The binder covers a mostly helical face of a pilus assembly protein from Mesorhizobium, along with the adjoining loops. The surface is mixed, with hydrophobic side chains lying among charged and polar ones. The binder is a 114-residue nanobody, numbered sequentially along its chain rather than by an antibody scheme.

Target sequence: MAAQEVMANITDDVARKLRTGQLRAVDVAGTNLRDMICTKLQIIVSQDCPNQLLVDLRQYTSFADAATAGFKIQNGDVVLTKGTATQSFSVTAGAAESRNMLRVFYKWPIMTDLLAKSMGGNKTLHFASVTWQNEPFDN

Starting nanobody: QVQLVESGGGLVQAEGSLRLSCLVSGDIPDPYFLGWYRQAPGKQREFVARIYSIGRTNYADSVRGRFTISKDNSKKTLYLQMGSLQPEDTAVYYCRLLGDDLYWGQGTQVTVSS

The two are predicted to dock like this:
């Protein structure tokens, strides 16, 4: 199974558990979401995963609002965008019924990769994204 | 069915130590993670510590350096060694299992008097 596919499956599973309220804000606080995903990835990634994994989890007022969120590659790193502005990575679990997007990026070590350079500094980047509305779970 | 049973809570003087235990019964498919959370009166439940695999741990900043999480796989028991306890550590402490299914323990009270 390709690394991109494994990461997408892990991202979907985490999103599902957040959507149903099985995972809550307390479970993902601080660096816990990053560490959780890294532990699930450890069969295919190095022990340096916490330094290479970038995670963004945030709420949006609508799915149309979420659609304005993006990212770009700048100076070999991932920069989150919202419309014309940039955003810092953040992890905030949404309340019941809120609209959320989880984005997971994994930066493979920088190597002499001709394809990555020709793609405008796009390193070997794996990316997964899920957007959903939380179920009406009990708090 | 998986069950988590905490023990070891009690009343302790400030600067004292206490060791919490969480007995995990049942078979749990890998991967899963074990952790400790706490809830002080009038506050939301907060993360304390988690253990992902042998040697890998994560701690809340408020307890780093004072608390140590560990597990004994042969006894199916998760531990929290709490040292240099302060009144602010007073809370109900909960064991948490994060796997294919998610579980909470019933909690154990820790009270730190000044």
């Amino acid at each position: 199974m390709a690394a991109q596919e494994v990461m997408a499956n892990i991202t979907d599973d985490v999103a599902r558990k957040l959507r149903t309220g099985q995972l809550r804000a307390v479970d993902v606080a601080g660096t816990n979401l990053r560490d959780m995903i890294c532990t699930k990835l450890q069969i295919i990634v190095s022990q340096d995963c916490p330094n290479q994994l970038l995670v963004d989890l945030r709420q949006y007022t609508s799915f149309a609002d979420a659609a304005t969120a993006g990212f770009k590659i700048q100076n070999g790193d991932v920069v989150l965008t919202k419309g014309t502005a940039t955003q810092s990575f953040s992890v905030t679990a949404g309340a019941a019924e809120s609209r959320n997007m989880l984005r997971v990026f994994y930066k493979w070590p920088i190597m002499t990769d001709l394809l990555a350079k020709s793609m405008g500094g796009n390193k070997t980047l794996h990316f997964a994204s899920v957007t959903w509305q939380n179920e009406p779970f009990d708090n | 069915q998986v069950q988590l049973v905490e023990s070891g809570g009690g009343l302790v003087q400030a600067e004292g130590s206490l060791r919490l235990s969480c007995l995990v019964s049942g078979d749990i498919p890998d991967p899963y993670f074990l952790g400790w959370y706490r809830q002080a009166p009038g506050k939301q439940r907060e993360f304390v510590a988690r253990i992902y695999s042998i040697g890998r741990t994560n701690y809340a900043d408020s307890v780093r350096g004072r608390f140590t999480i560990s597990k004994d796989n042969s006894k199916k028991t998760l531990y929290l060694q709490m040292g240099s306890l302060q009144p602010e550590d007073t809370a109900v402490y909960y064991c948490r299992l994060l796997g294919d299914d998610l579980y909470w323990g019933q909690g154990t009270q820790v009270t730190v008097s000044s």

At the outset, the binder's Phe33 and Tyr52 lie against the target helix bearing Asp35, Met36 and Thr39, while its Tyr37, Arg50 and Arg96 converge on target Asp27. All structures and binding effects here are computed, and would need testing at the bench. Each variant is compared with the parent sequence, meaning the best design up to that point.

For binding to the target, Y52F+N58D is predicted to be very harmful. In the parent's CDR2, Tyr52 hydrogen-bonds to the backbone of target Asn32, and Asn58 to target Thr31, Asn32 and Asp35. The variant cannot be placed reliably. An aspartate beside target Asp35 could be repelled, but the edits cannot be judged separately.

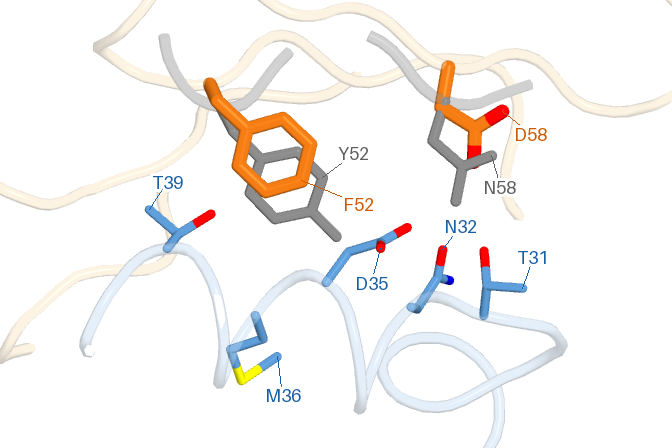
Y52F+N58D near target Thr31, Asn32, Asp35, Met36 and Thr39, with old side chains gray, new ones orange and target residues blue. The close-ups each come from a single predicted structure, whose polar contacts are dashed; the text counts only contacts that most of the models share.

Carrying Y52L+N58D, the binder is predicted to bind less readily. Leucine replaces the ring that rests on target Asp35, Met36 and Thr39, and again no dependable complex emerges. The shared Asp58 is a suspect, though both variants also give up the tyrosine.

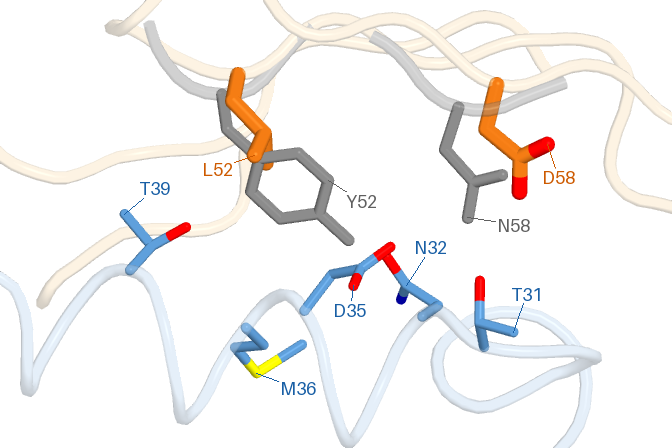
Y52L+N58D with target Thr31, Asn32, Asp35, Met36 and Thr39.

The binder bearing L98H falls far below the parent sequence in predicted binding. Leu98, in CDR3, only grazes target Leu23, Asp27 and Met36, yet with histidine the binding geometry becomes uncertain. Such light contacts hardly explain the loss; perhaps a polar ring fits poorly between the leucine and methionine.

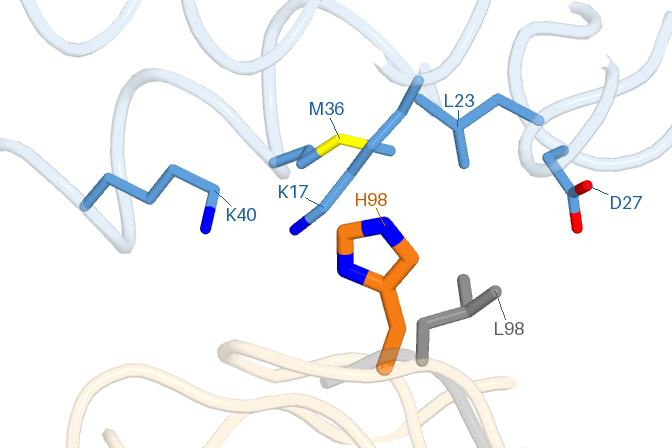
L98H with target Lys17, Leu23, Asp27, Met36 and Lys40.

With N58P+R96K, the binder is expected to bind more tightly. Pro58 gives up the asparagine's hydrogen bonds and just brushes target Asn32. Lys96 keeps the salt bridge to target Asp27 but loses the arginine's bond to the Gln22 backbone. Meanwhile CDR1 gains contacts, through the Asp30 backbone to target Lys40 and through Tyr32 to target Asp13 and Val14, while binder Phe33, Phe47 and Leu102 lose some. The gain may come from this resettling, and neither edit can claim it alone. Both are carried forward.

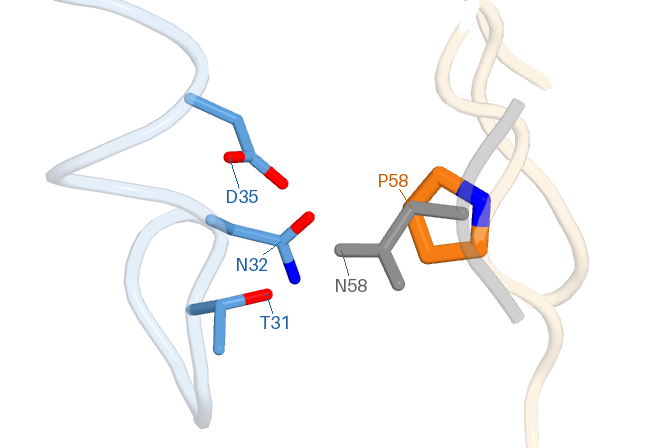
N58P with target Thr31, Asn32 and Asp35.

By the model's reckoning, F33P+S53I is a much weaker binder than the parent sequence. Phe33 in CDR1 leans on target Met36, and Ser53 in CDR2 hydrogen-bonds to target Gln42. The edits remove both the ring and the hydroxyl, and either loss could be why the variant finds no clear seat.

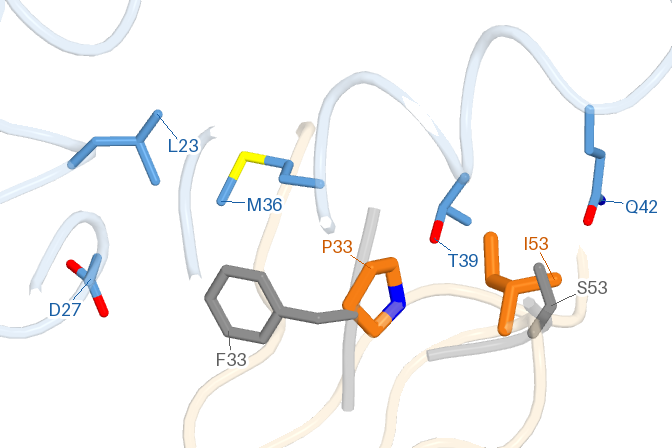
F33P+S53I with target Leu23, Asp27, Met36, Thr39 and Gln42.

With R50G+L98F in place, the modelled binder appears to trail the parent sequence badly. Arg50 in CDR2 holds target Asp27 by both side chain and backbone, while Leu98 now lies against target Lys17 and Leu23. Glycine strips away that polar anchor and phenylalanine adds bulk; with both, the docking is unresolved.

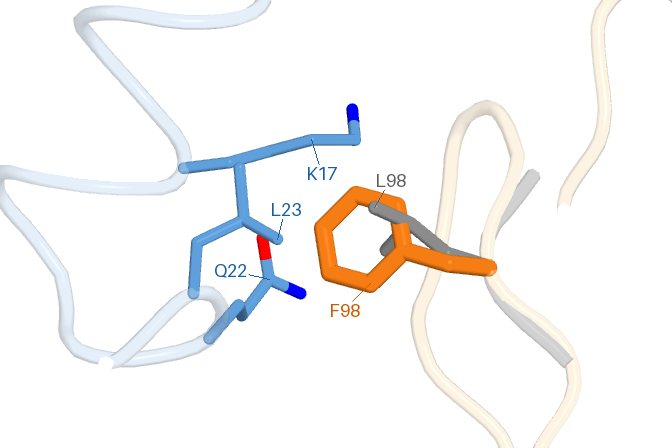
L98F, with the variant laid onto the parent's pose, beside target Lys17, Gln22 and Leu23.

Y52F by itself is predicted to be strongly beneficial for binding. The tyrosine's hydrogen bonds to target Asn32 disappear, but the ring sits snugly on Asn32, Asp35 and Met36. Binder Phe33 regains target Thr39 and Lys40, and Phe47 regains Asn32, while the recent Asp30 and Tyr32 contacts lapse. Dropping the hydroxyl probably lets the aromatic residues settle better against the helix. This also sharpens the suspicion of Asp58 in the first variant, although the background differed. Phe52 joins the parent sequence.

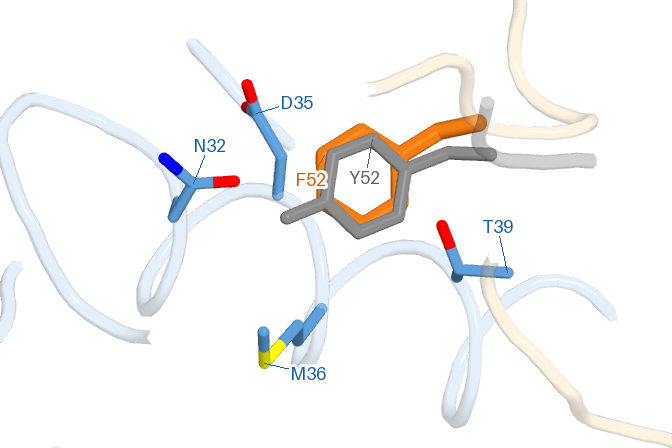
Y52F with target Asn32, Asp35, Met36 and Thr39.

Given P31V+L102N, the binder is computed to bind the target more readily. Pro31 in CDR1 only skimmed target Lys40, and Val31 makes no lasting contact. In CDR3, Asn102 turns the leucine's simple contact with target Gln22 into a hydrogen bond to its backbone, and framework Phe47 also reaches target Ala29. The new bond is a plausible cause, but valine could contribute through loop shape. Both edits are kept.

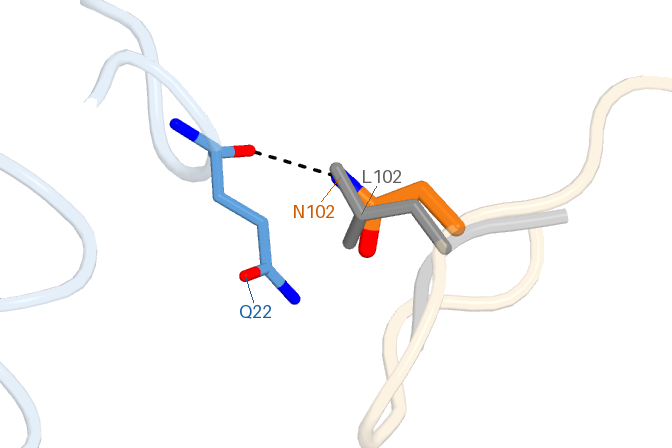
L102N with target Gln22.

The binder bearing R50G+R56E is predicted to do far worse than the parent sequence. Arg50 bonds to target Asn32 and the Asp27 backbone. Arg56, also in CDR2, forms a salt bridge with target Asp35 and bonds to Thr31, despite the like charge of Arg34 nearby. The variant has no trustworthy pose, perhaps because it deletes one anchor and turns the other's attraction into repulsion.

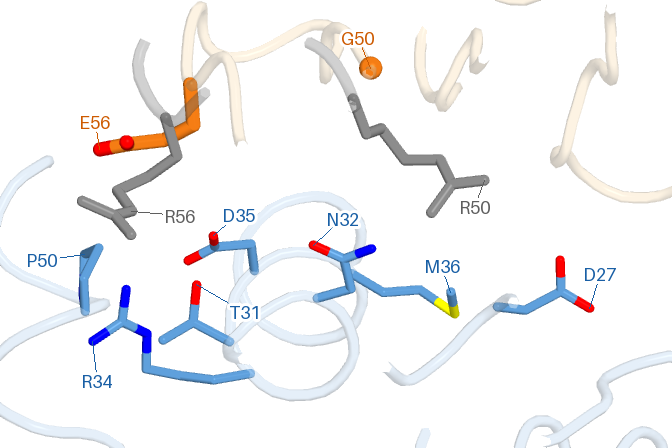
R50G+R56E with target Asp27, Thr31, Asn32, Arg34, Asp35, Met36 and Pro50.

With R50Y+N102S, the binder is expected to bind less tightly. Tyr50 still meets target Met36 but loses the arginine's hydrogen bonds, and the shorter Ser102 scarcely reaches target Gln22. Binder Phe52 also loses target Asn32, and Gly99 its backbone bond to Gln22. Bulk at position 50 seems not to replace polar bonding, though the serine may share the blame.

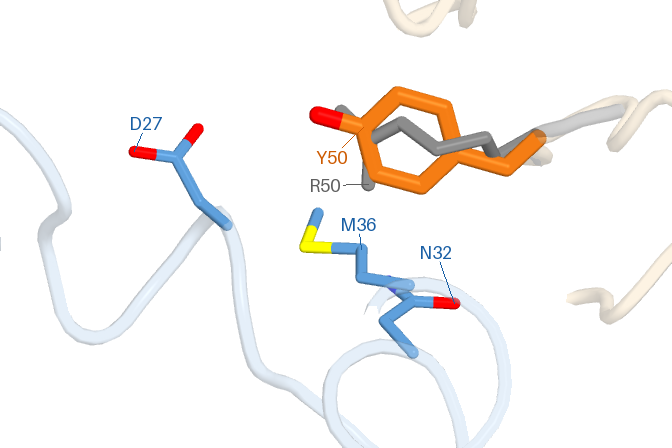
R50Y with target Asp27, Asn32 and Met36.

By the model's estimate, F33L+P58N binds much more weakly than the parent sequence. Phe33 spans target Met36, Thr39 and Lys40, whereas Pro58 has only glancing contacts, and the variant's position is left in doubt. Asparagine at 58 was compatible with the starting complex, which hints that the lost ring matters, without isolating it.

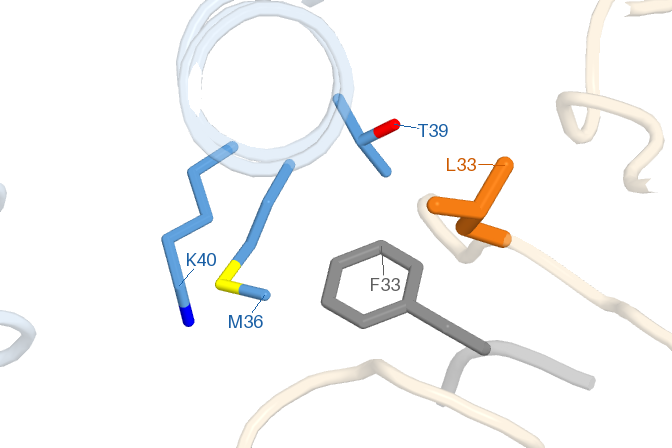
F33L with target Met36, Thr39 and Lys40.

With F52N in place, predicted binding falls well short of the parent's. The ring covering target Asn32, Asp35 and Met36 becomes a small amide, and no convincing complex forms. This site evidently favors a broad hydrophobic face over hydrogen-bonding capacity.

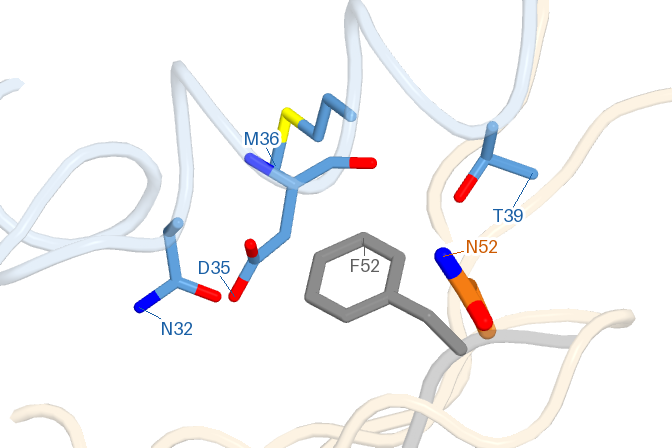
F52N, with the variant laid onto the parent's pose, beside target Asn32, Asp35, Met36 and Thr39.

For predicted binding, S53T makes little difference. Threonine keeps the serine's hydrogen bond to target Gln42, and its extra methyl seems neither to help nor to obstruct. The parent sequence retains serine.

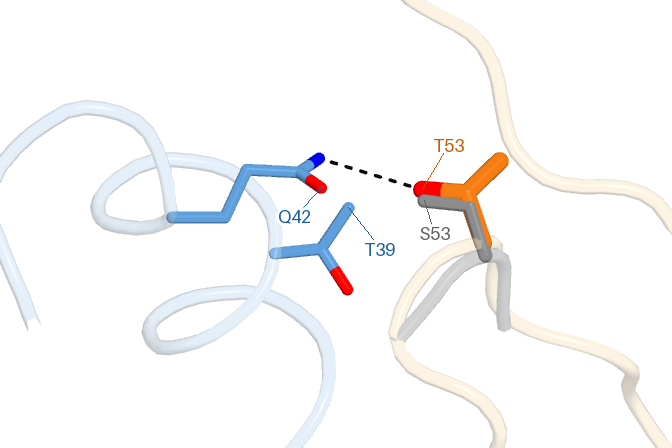
S53T with target Thr39 and Gln42.

Carrying I54N, the binder is predicted to bind far less readily. Ile54 in CDR2 nestles against target Cys38, Thr39 and Gln42, while the variant cannot be docked with any certainty. Asparagine is similar in size, so the likely problem is polarity where a nonpolar contact is needed.

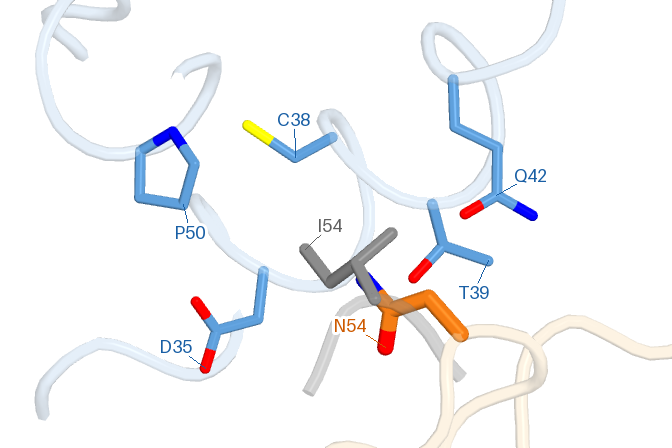
I54N with target Asp35, Cys38, Thr39, Gln42 and Pro50.

The binder bearing P58D+G99E is computed to lag far behind the parent sequence, with no well-defined placement. Aspartate again replaces a neutral residue near target Asp35. Gly99 in CDR3 bonds through its backbone to target Gln22, and glutamate there could crowd the loop or bring negative charge toward target Asp27. Either edit might be responsible.

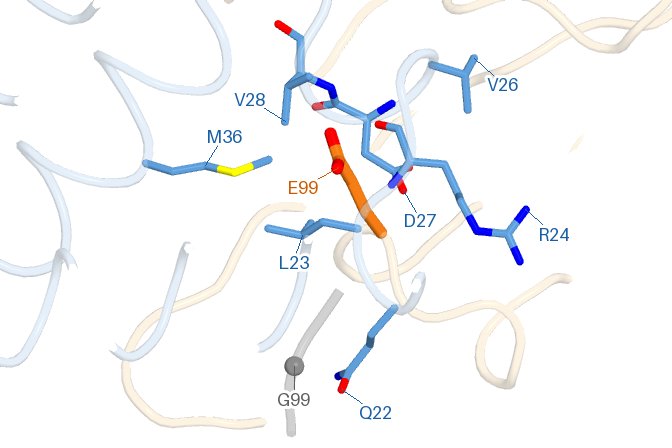
G99E, with the variant laid onto the parent's pose, beside target Gln22, Leu23, Arg24, Val26, Asp27, Val28 and Met36.

The best design overall is P31V+Y52F+N58P+R96K+L102N. Its interface is modelled with confidence, and it is predicted to bind far better than the starting nanobody.

Final sequence: QVQLVESGGGLVQAEGSLRLSCLVSGDIPDVYFLGWYRQAPGKQREFVARIFSIGRTPYADSVRGRFTISKDNSKKTLYLQMGSLQPEDTAVYYCKLLGDDNYWGQGTQVTVSS

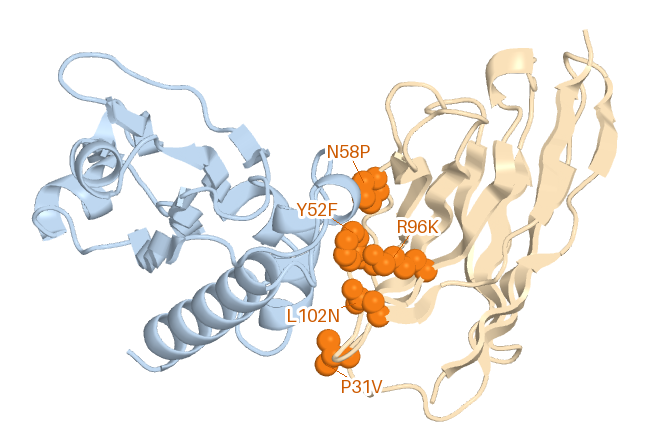
The final complex, with the target pale blue, the binder pale orange and side chains that differ from the start as orange spheres.

The predictions favor a binder that lays hydrophobic side chains along the target helix from Asn32 to Gln42. Binder Phe52 and Ile54 have the clearest support, with Phe33 beside them, and Leu98 meets target Leu23 nearby. Around this core, the favored design pairs target Asp27 with Tyr37, Arg50 and Lys96, and target Asp35 with Arg56. A small hydroxyl side chain at 53, serine or threonine, serves target Gln42, while Asn102 and the backbones of Gly99 and Asp100 hold target Gln22.

The predictions argue against polar replacements at binder positions 52, 54 and 98. Less directly, since these edits came in pairs, they discourage losing Phe33 or Arg50, and placing acids at 56, 58 or 99, near the target's own aspartates.